Tuning a nanobody against a fungal stress-response barrel protein

The starting design is a 118-residue nanobody set against a mostly helical face of a stress-response A/B barrel domain-containing protein from Tremellomycetes. All structures and outcomes here come from computational prediction, with no experimental check.

Target sequence: MGKIVHIVLWKLKGPIANHEVAKEAISALYKVPGAEVMKLGPPLLDGRAKGFNWGLYSIFSSAEALQKYAVSEAHVKVVENNVKPNVEDLIAYDFELDE

Starting design: QVQLVESGGGLVQPGGSLRLSCAASGFTFSDYAMTWVRQAPGKGPEWIAVIYDNGKTLRTDSTKGRFTISRDNAKNTLYLQMTSLKPEDTALYYCAKYDYWSVYTDYRGPGTQVTVSS

The predicted pose of the binder on its target:
Amino acid sequence: MGKIVHIVLWKLKGPIANHEVAKEAISALYKVPGAEVMKLGPPLLDGRAKGFNWGLYSIFSSAEALQKYAVSEAHVKVVENNVKPNVEDLIAYDFELDE
Amino acid sequence: QVQLVESGGGLVQPGGSLRLSCAASGFTFSDYAMTWVRQAPGKGPEWIAVIYDNGKTLRTDSTKGRFTISRDNAKNTLYLQMTSLKPEDTALYYCAKYDYWSVYTDYRGPGTQVTVSS
């Protein structure tokens, strides 16, 4: 069982003036345990990003680790309180790393 | 409105088997991944298995292959086949609609109790 790359791309709600507050709120994900790697950042090329303007790159040690993270109370609370209020749409894209 | 109702729990002796069911309504069942989670008294939730909309499944290593998730999209029903049950499998089992963003607590059923005791 290989490591899992967990990618989430978001469209942040509201006008650009709100986006720095939204990014700060979403940064609470850094405090949720479980990922080996977790990074947040903007697209380098907006024209190809299809309106998605904030992204998560993360790596989990296994598919089981990702699922445990996803259902954990810490993750659920951050999603409810910090992520969902600030985003209007998302793409999630998970894949397994080869050895 | 999303509704999920679990059934099939009960008291069973070690080594026994149970099949849990989860009846789903209020959404297009075949479009979503579905998951089983359990919670023992005084413990946090433990993920058991997920079945994706393309039929692919993934299950926790902690049950050592004893539990199999499946779905019947025609009946809007999710299943968990449990075999070789052990006392440590005693928990409330609930199903949830999986979506990467959703809070599974908003999209889960009330659960069905499984008690494994000699």

Numbering runs sequentially along each chain, not by an antibody scheme. In the binder's framework, W47 lies against target E64, Q67 and V71, while T60 and D61 hydrogen-bond to target E64. From the CDR2 loop, L58 meets target A63. The CDR3 loop adds three aromatic contacts, through Y100, W101 and Y104. Each mutant is made from, and compared with, the best so far, called the working design.

The first mutant is Y100F/Y104W. Y100 touches target H6, A92 and D94, hydrogen-bonding to the last, and Y104 rests on target V71 and V76. The pair ranks better and becomes the working design. F100 retains target A92 and D94, while W104 contacts target V71 and hydrogen-bonds to its backbone. That bond may anchor the loop, though neither edit is tested alone.

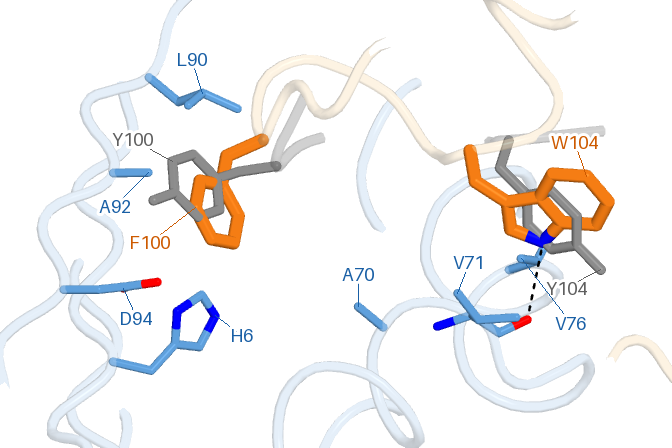
Y100F/Y104W near target H6, V71, A92 and D94, with old side chains gray, new ones orange and target residues blue. Dashes in these pictures mark polar contacts in a single prediction; the discussion ignores those that don't recur across predictions.

Y98L/T105F alters two CDR3 residues at the margin of contact: Y98 grazes target Q67 and D94, and T105 target V76 and E80. The result is a large predicted loss. The binder cannot be placed reliably, so no contacts are available to explain it.

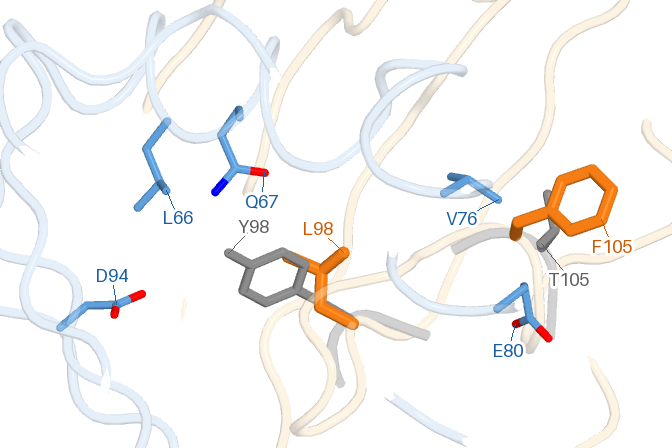
Y98L/T105F with target Q67, V76, E80 and D94.

Y98F removes only the hydroxyl from that tyrosine near target Q67 and D94. It is predicted to be tolerated, with no gain, and Y98 stays. F98 makes no lasting contact, suggesting that the hydroxyl contributes little in this design.

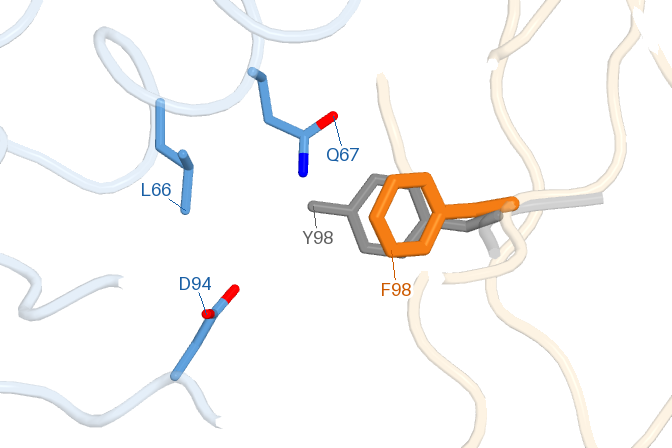
Y98F beside target L66, Q67 and D94.

W101F shrinks the ring that now lies on target E88, D89 and L90. The ranking hardly moves, and W101 is retained. F101 keeps only target L90, so this hydrophobic contact may be the most useful part.

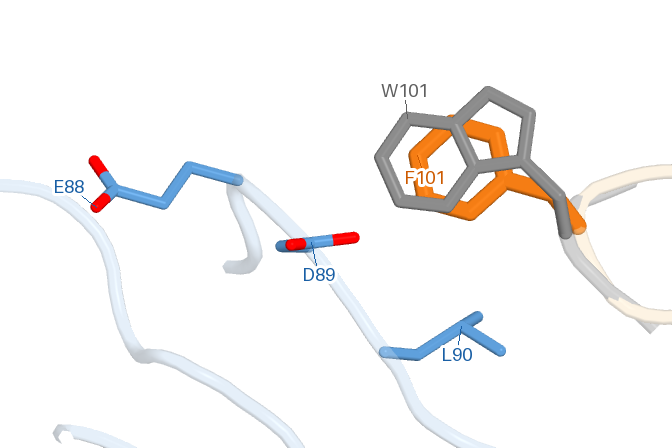
W101F beside target E88, D89 and L90.

V50H/Y98L/V103Y spans two loops. V50 in CDR2 contacts target Q67, which Y98 also skims, and V103 in CDR3 sits against target V76, V79 and E80. This mutant ranks worse. H50 still meets target Q67 and L98 brushes it, while Y103 reaches target V79 and K84. Hydrogen bonds from Y52 and T60 to the target disappear, perhaps because the bulkier residues disturb the fit.

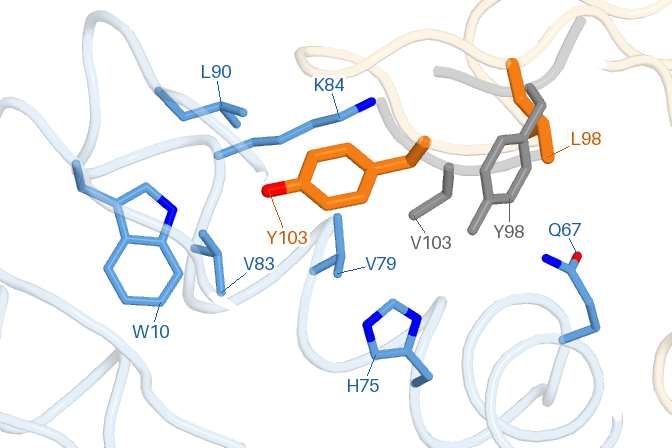
V103Y and Y98L with target Q67, V79 and K84.

Y52T/W101M replaces a CDR2 tyrosine that hydrogen-bonds to target Q67 and the tryptophan over target E88, D89 and L90. It is predicted to be severely damaging. No dependable binding arrangement emerges; losing both rings may remove too much support, but their roles cannot be separated.

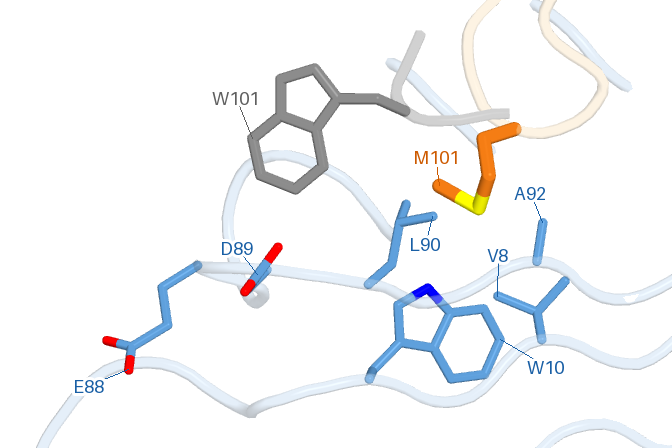
W101M, laid onto the earlier design's pose, near target E88, D89 and L90.

S102F puts an aromatic ring in place of a CDR3 serine that only brushes target K84. It is expected to enhance affinity greatly and is carried forward. F102 nestles among target H6, L66 and A70, Y98 gains target A70 and V71, and F100 moves from target A92 and D94 to L90. The ring probably fills a largely nonpolar recess between strand and helix, seating its neighbours as well.

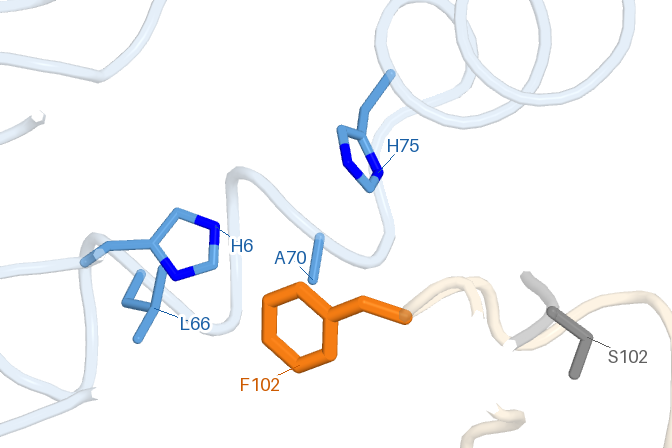
S102F among target H6, L66, A70 and H75, with the old binder laid onto the new pose.

Y52F/L58V/F102A edits the residues that respectively bond to target Q67, touch target A63 and occupy the recess. A large predicted loss follows. F52 has no persistent contact, V58 meets target A63 and E64, and A102 merely skims target K84. Y98 and F100 lose the contacts gained with S102F, which points to the missing ring without isolating it.

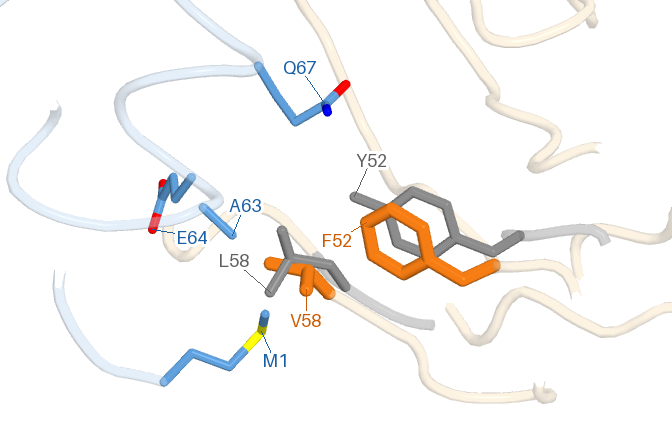
L58V and Y52F near target A63, E64 and Q67.

D99E lengthens an acidic CDR3 residue in faint contact with target K84. It ranks far worse. E99 finds no stable partner, and although V103 gains target E80, V50 loses target Q67 and Y98 loses target A70 and V71. Since the charge is unchanged, the shorter aspartate may help to shape the loop.

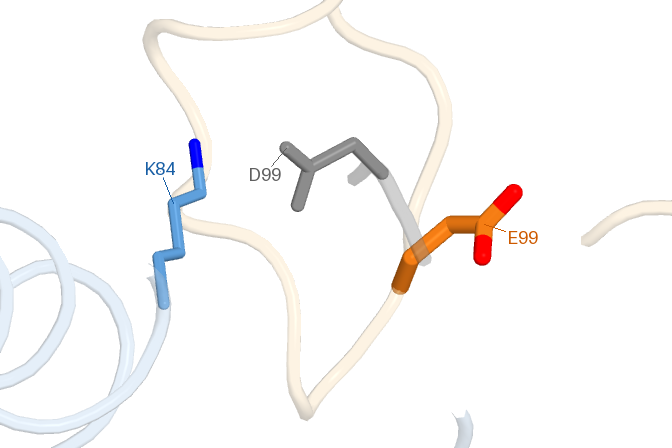
D99E near target K84.

In Y52H/Y98S/V103T, both original tyrosines hydrogen-bond to target Q67, Y98 also covers target A70 and V71, and V103 rests on target V76 and V79. The combination is expected to reduce affinity. H52 and S98 hold no contacts, and F102 slips from target H6 and L66. T103 keeps both valines and adds a hydrogen bond to target E80, apparently too little to compensate.

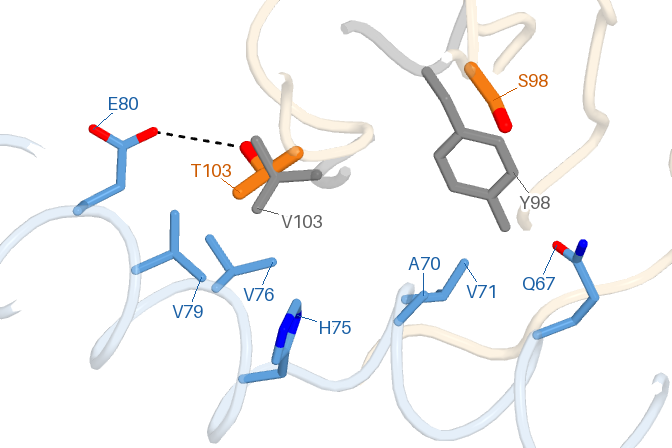
V103T and Y98S with target Q67, V71, V76, V79 and E80.

F100A/F102Q/W104V replaces three aromatics: F100 on target L90, F102 in the recess and W104 on target V71. The predicted loss is large. The binder shifts, A100 and Q102 lack firm partners, and V104 lies against target H75, V76 and V79. Lost ring surface and the missing bond to the target backbone are plausible joint causes.

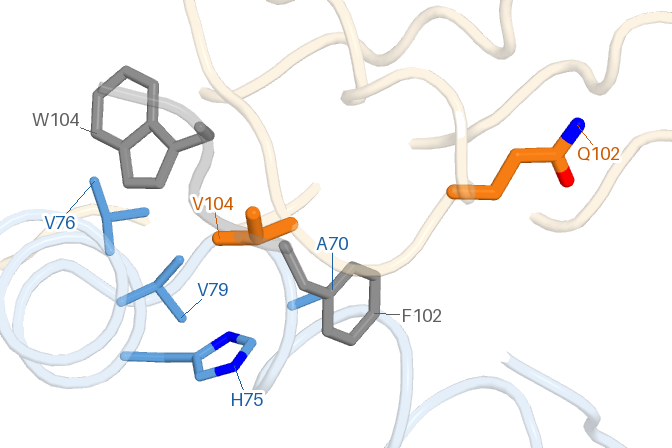
W104V and F102Q near target A70, H75, V76 and V79, with the old binder laid onto the new pose.

Y98L now comes alone, replacing a tyrosine that spans target Q67, A70 and V71. It is predicted to be highly damaging. L98 only grazes target Q67, while W101 loses target V83 and T105 loses target V76. Leucine offers neither a flat ring nor a hydroxyl, so hydrophobicity alone seems insufficient here.

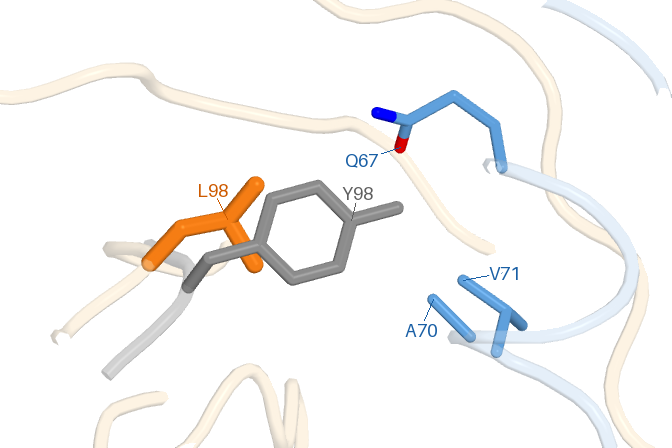
Y98L beside target Q67, A70 and V71.

D106Y replaces a CDR3 aspartate that forms a salt bridge with target K84 but sits near the like charge of target E80. It ranks about the same and is not kept. Y106 leans on target E80 and hydrogen-bonds to it. Relief of repulsion may offset the lost salt bridge.

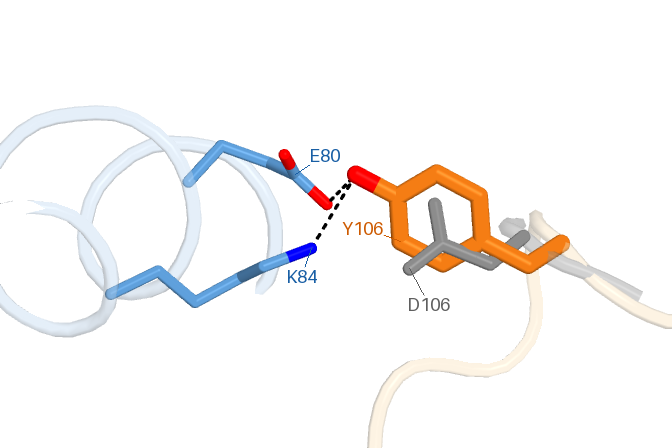
D106Y with target E80 and K84.

V50A/L58I/F100H changes residues touching target Q67, A63 and L90, respectively. There is no clear predicted gain or loss, so the working design stands. A50 scarcely reaches target Q67, I58 contacts both target A63 and Q67, and H100 keeps target L90. These positions appear permissive, although opposing effects could cancel.

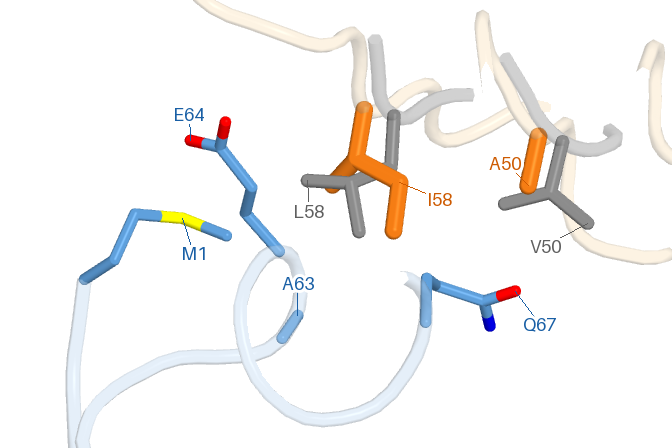
L58I and V50A near target A63, E64 and Q67.

F100L swaps the ring on target L90 for an aliphatic side chain. The edit is predicted to be tolerated but brings no advantage, and F100 remains. L100 makes the same contact, which apparently does not require a ring.

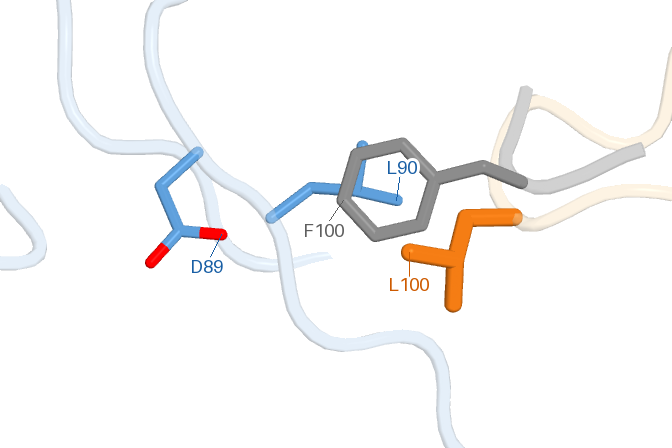
F100L beside target D89 and L90.

F102L makes the same swap among target H6, L66 and A70. This mutant ranks worse. L102 has only glancing contact with target H6, A70 and H75, and Y98 loses target A70 and V71. Leucine probably underfills the recess.

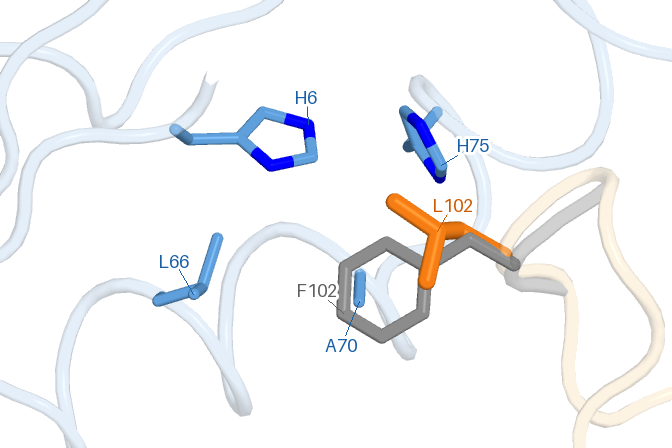
F102L among target H6, L66, A70 and H75.

F102I tries isoleucine in place of the same ring in the recess. It is expected to reduce affinity sharply. I102 maintains no contact, Y98 loses target V71 and T105 loses target V76. Branching next to the backbone may make it a poorer fit than leucine.

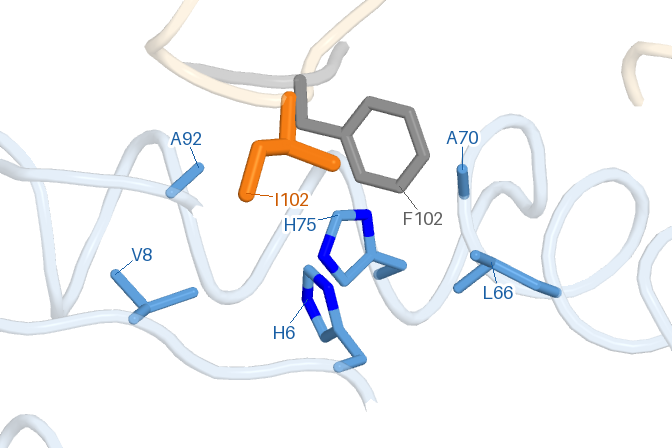
F102I with target H6, L66, A70 and H75.

V50I/Y52H/F100Q edits the two CDR2 residues that meet target Q67, along with the ring on target L90. It is predicted to be advantageous and becomes the working design. I50 keeps target Q67, H52 gives up the hydrogen bond, Q100 stays on target L90, and F102 gains target H75. A snugger fit is possible, but the contacts do not clearly explain the gain or single out an edit.

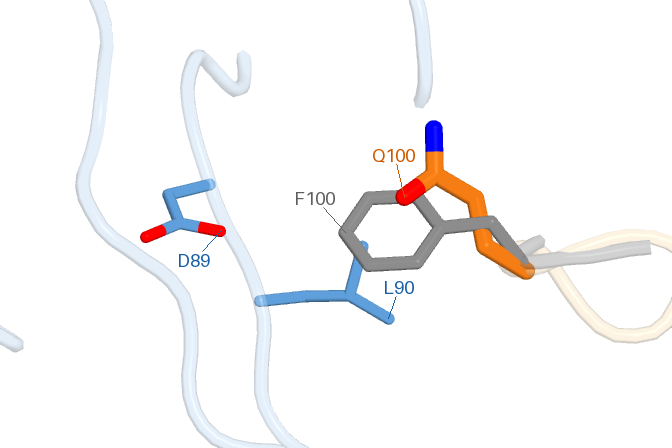
F100Q beside target D89 and L90.

Y98K/V103K/T105M changes residues facing the helices: Y98 on target Q67, A70 and V71, V103 on target V76 and V79, and T105 on target V76. It ranks far worse. K98 and M105 make only faint contacts. K103 keeps target V79 and forms a salt bridge with target E80, but approaches the positive target K84. Charged side chains probably suit this largely nonpolar surface poorly.

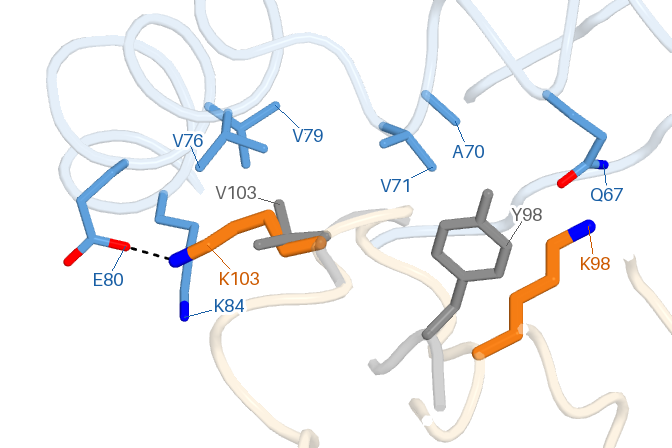
V103K and Y98K with target Q67, V71, V79, E80 and K84.

The best design overall carries V50I/Y52H/Y100Q/S102F/Y104W. It ranks far better than the start, and its interface is predicted with confidence.

Final design: QVQLVESGGGLVQPGGSLRLSCAASGFTFSDYAMTWVRQAPGKGPEWIAIIHDNGKTLRTDSTKGRFTISRDNAKNTLYLQMTSLKPEDTALYYCAKYDQWFVWTDYRGPGTQVTVSS

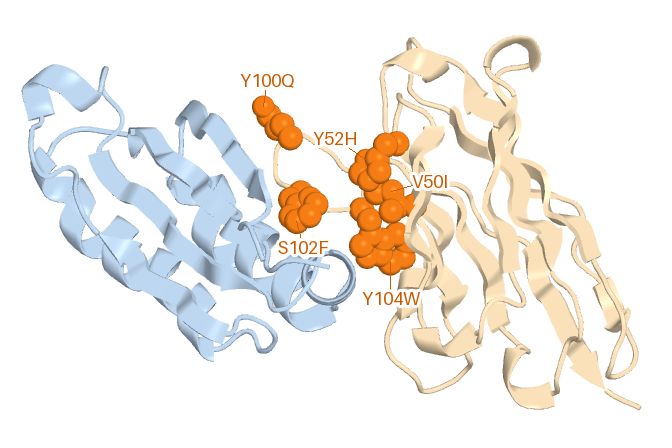
The whole final complex, with the target pale blue, the binder pale orange and side chains that differ from the start as orange spheres.

Against this target, the predictions favor a CDR3 that lays aromatic rings along the helices and into the recess beside them. The clearest preferences are phenylalanine at binder position 102, against target H6, L66, A70 and H75, and tyrosine at 98, across target Q67, A70 and V71. Aspartate is strongly preferred to glutamate at 99. With less direct evidence, the predictions also favor tryptophan at 104 for the backbone of target V71, an aromatic at 101 near target L90, and a compact nonpolar residue at 103 on target V76 and V79. Framework W47, T60 and D61 hold the region around target E64, though none is varied.

Binder position 100 accepts varied side chains that reach target L90, and positions 50, 58 and 106 allow some latitude. The predictions argue against small or aliphatic replacements at 98 and 102, against removing several rings together and, more tentatively, against lysines facing the target's valines. A new hydrogen bond or salt bridge is not expected to make up for losing those central aromatic contacts.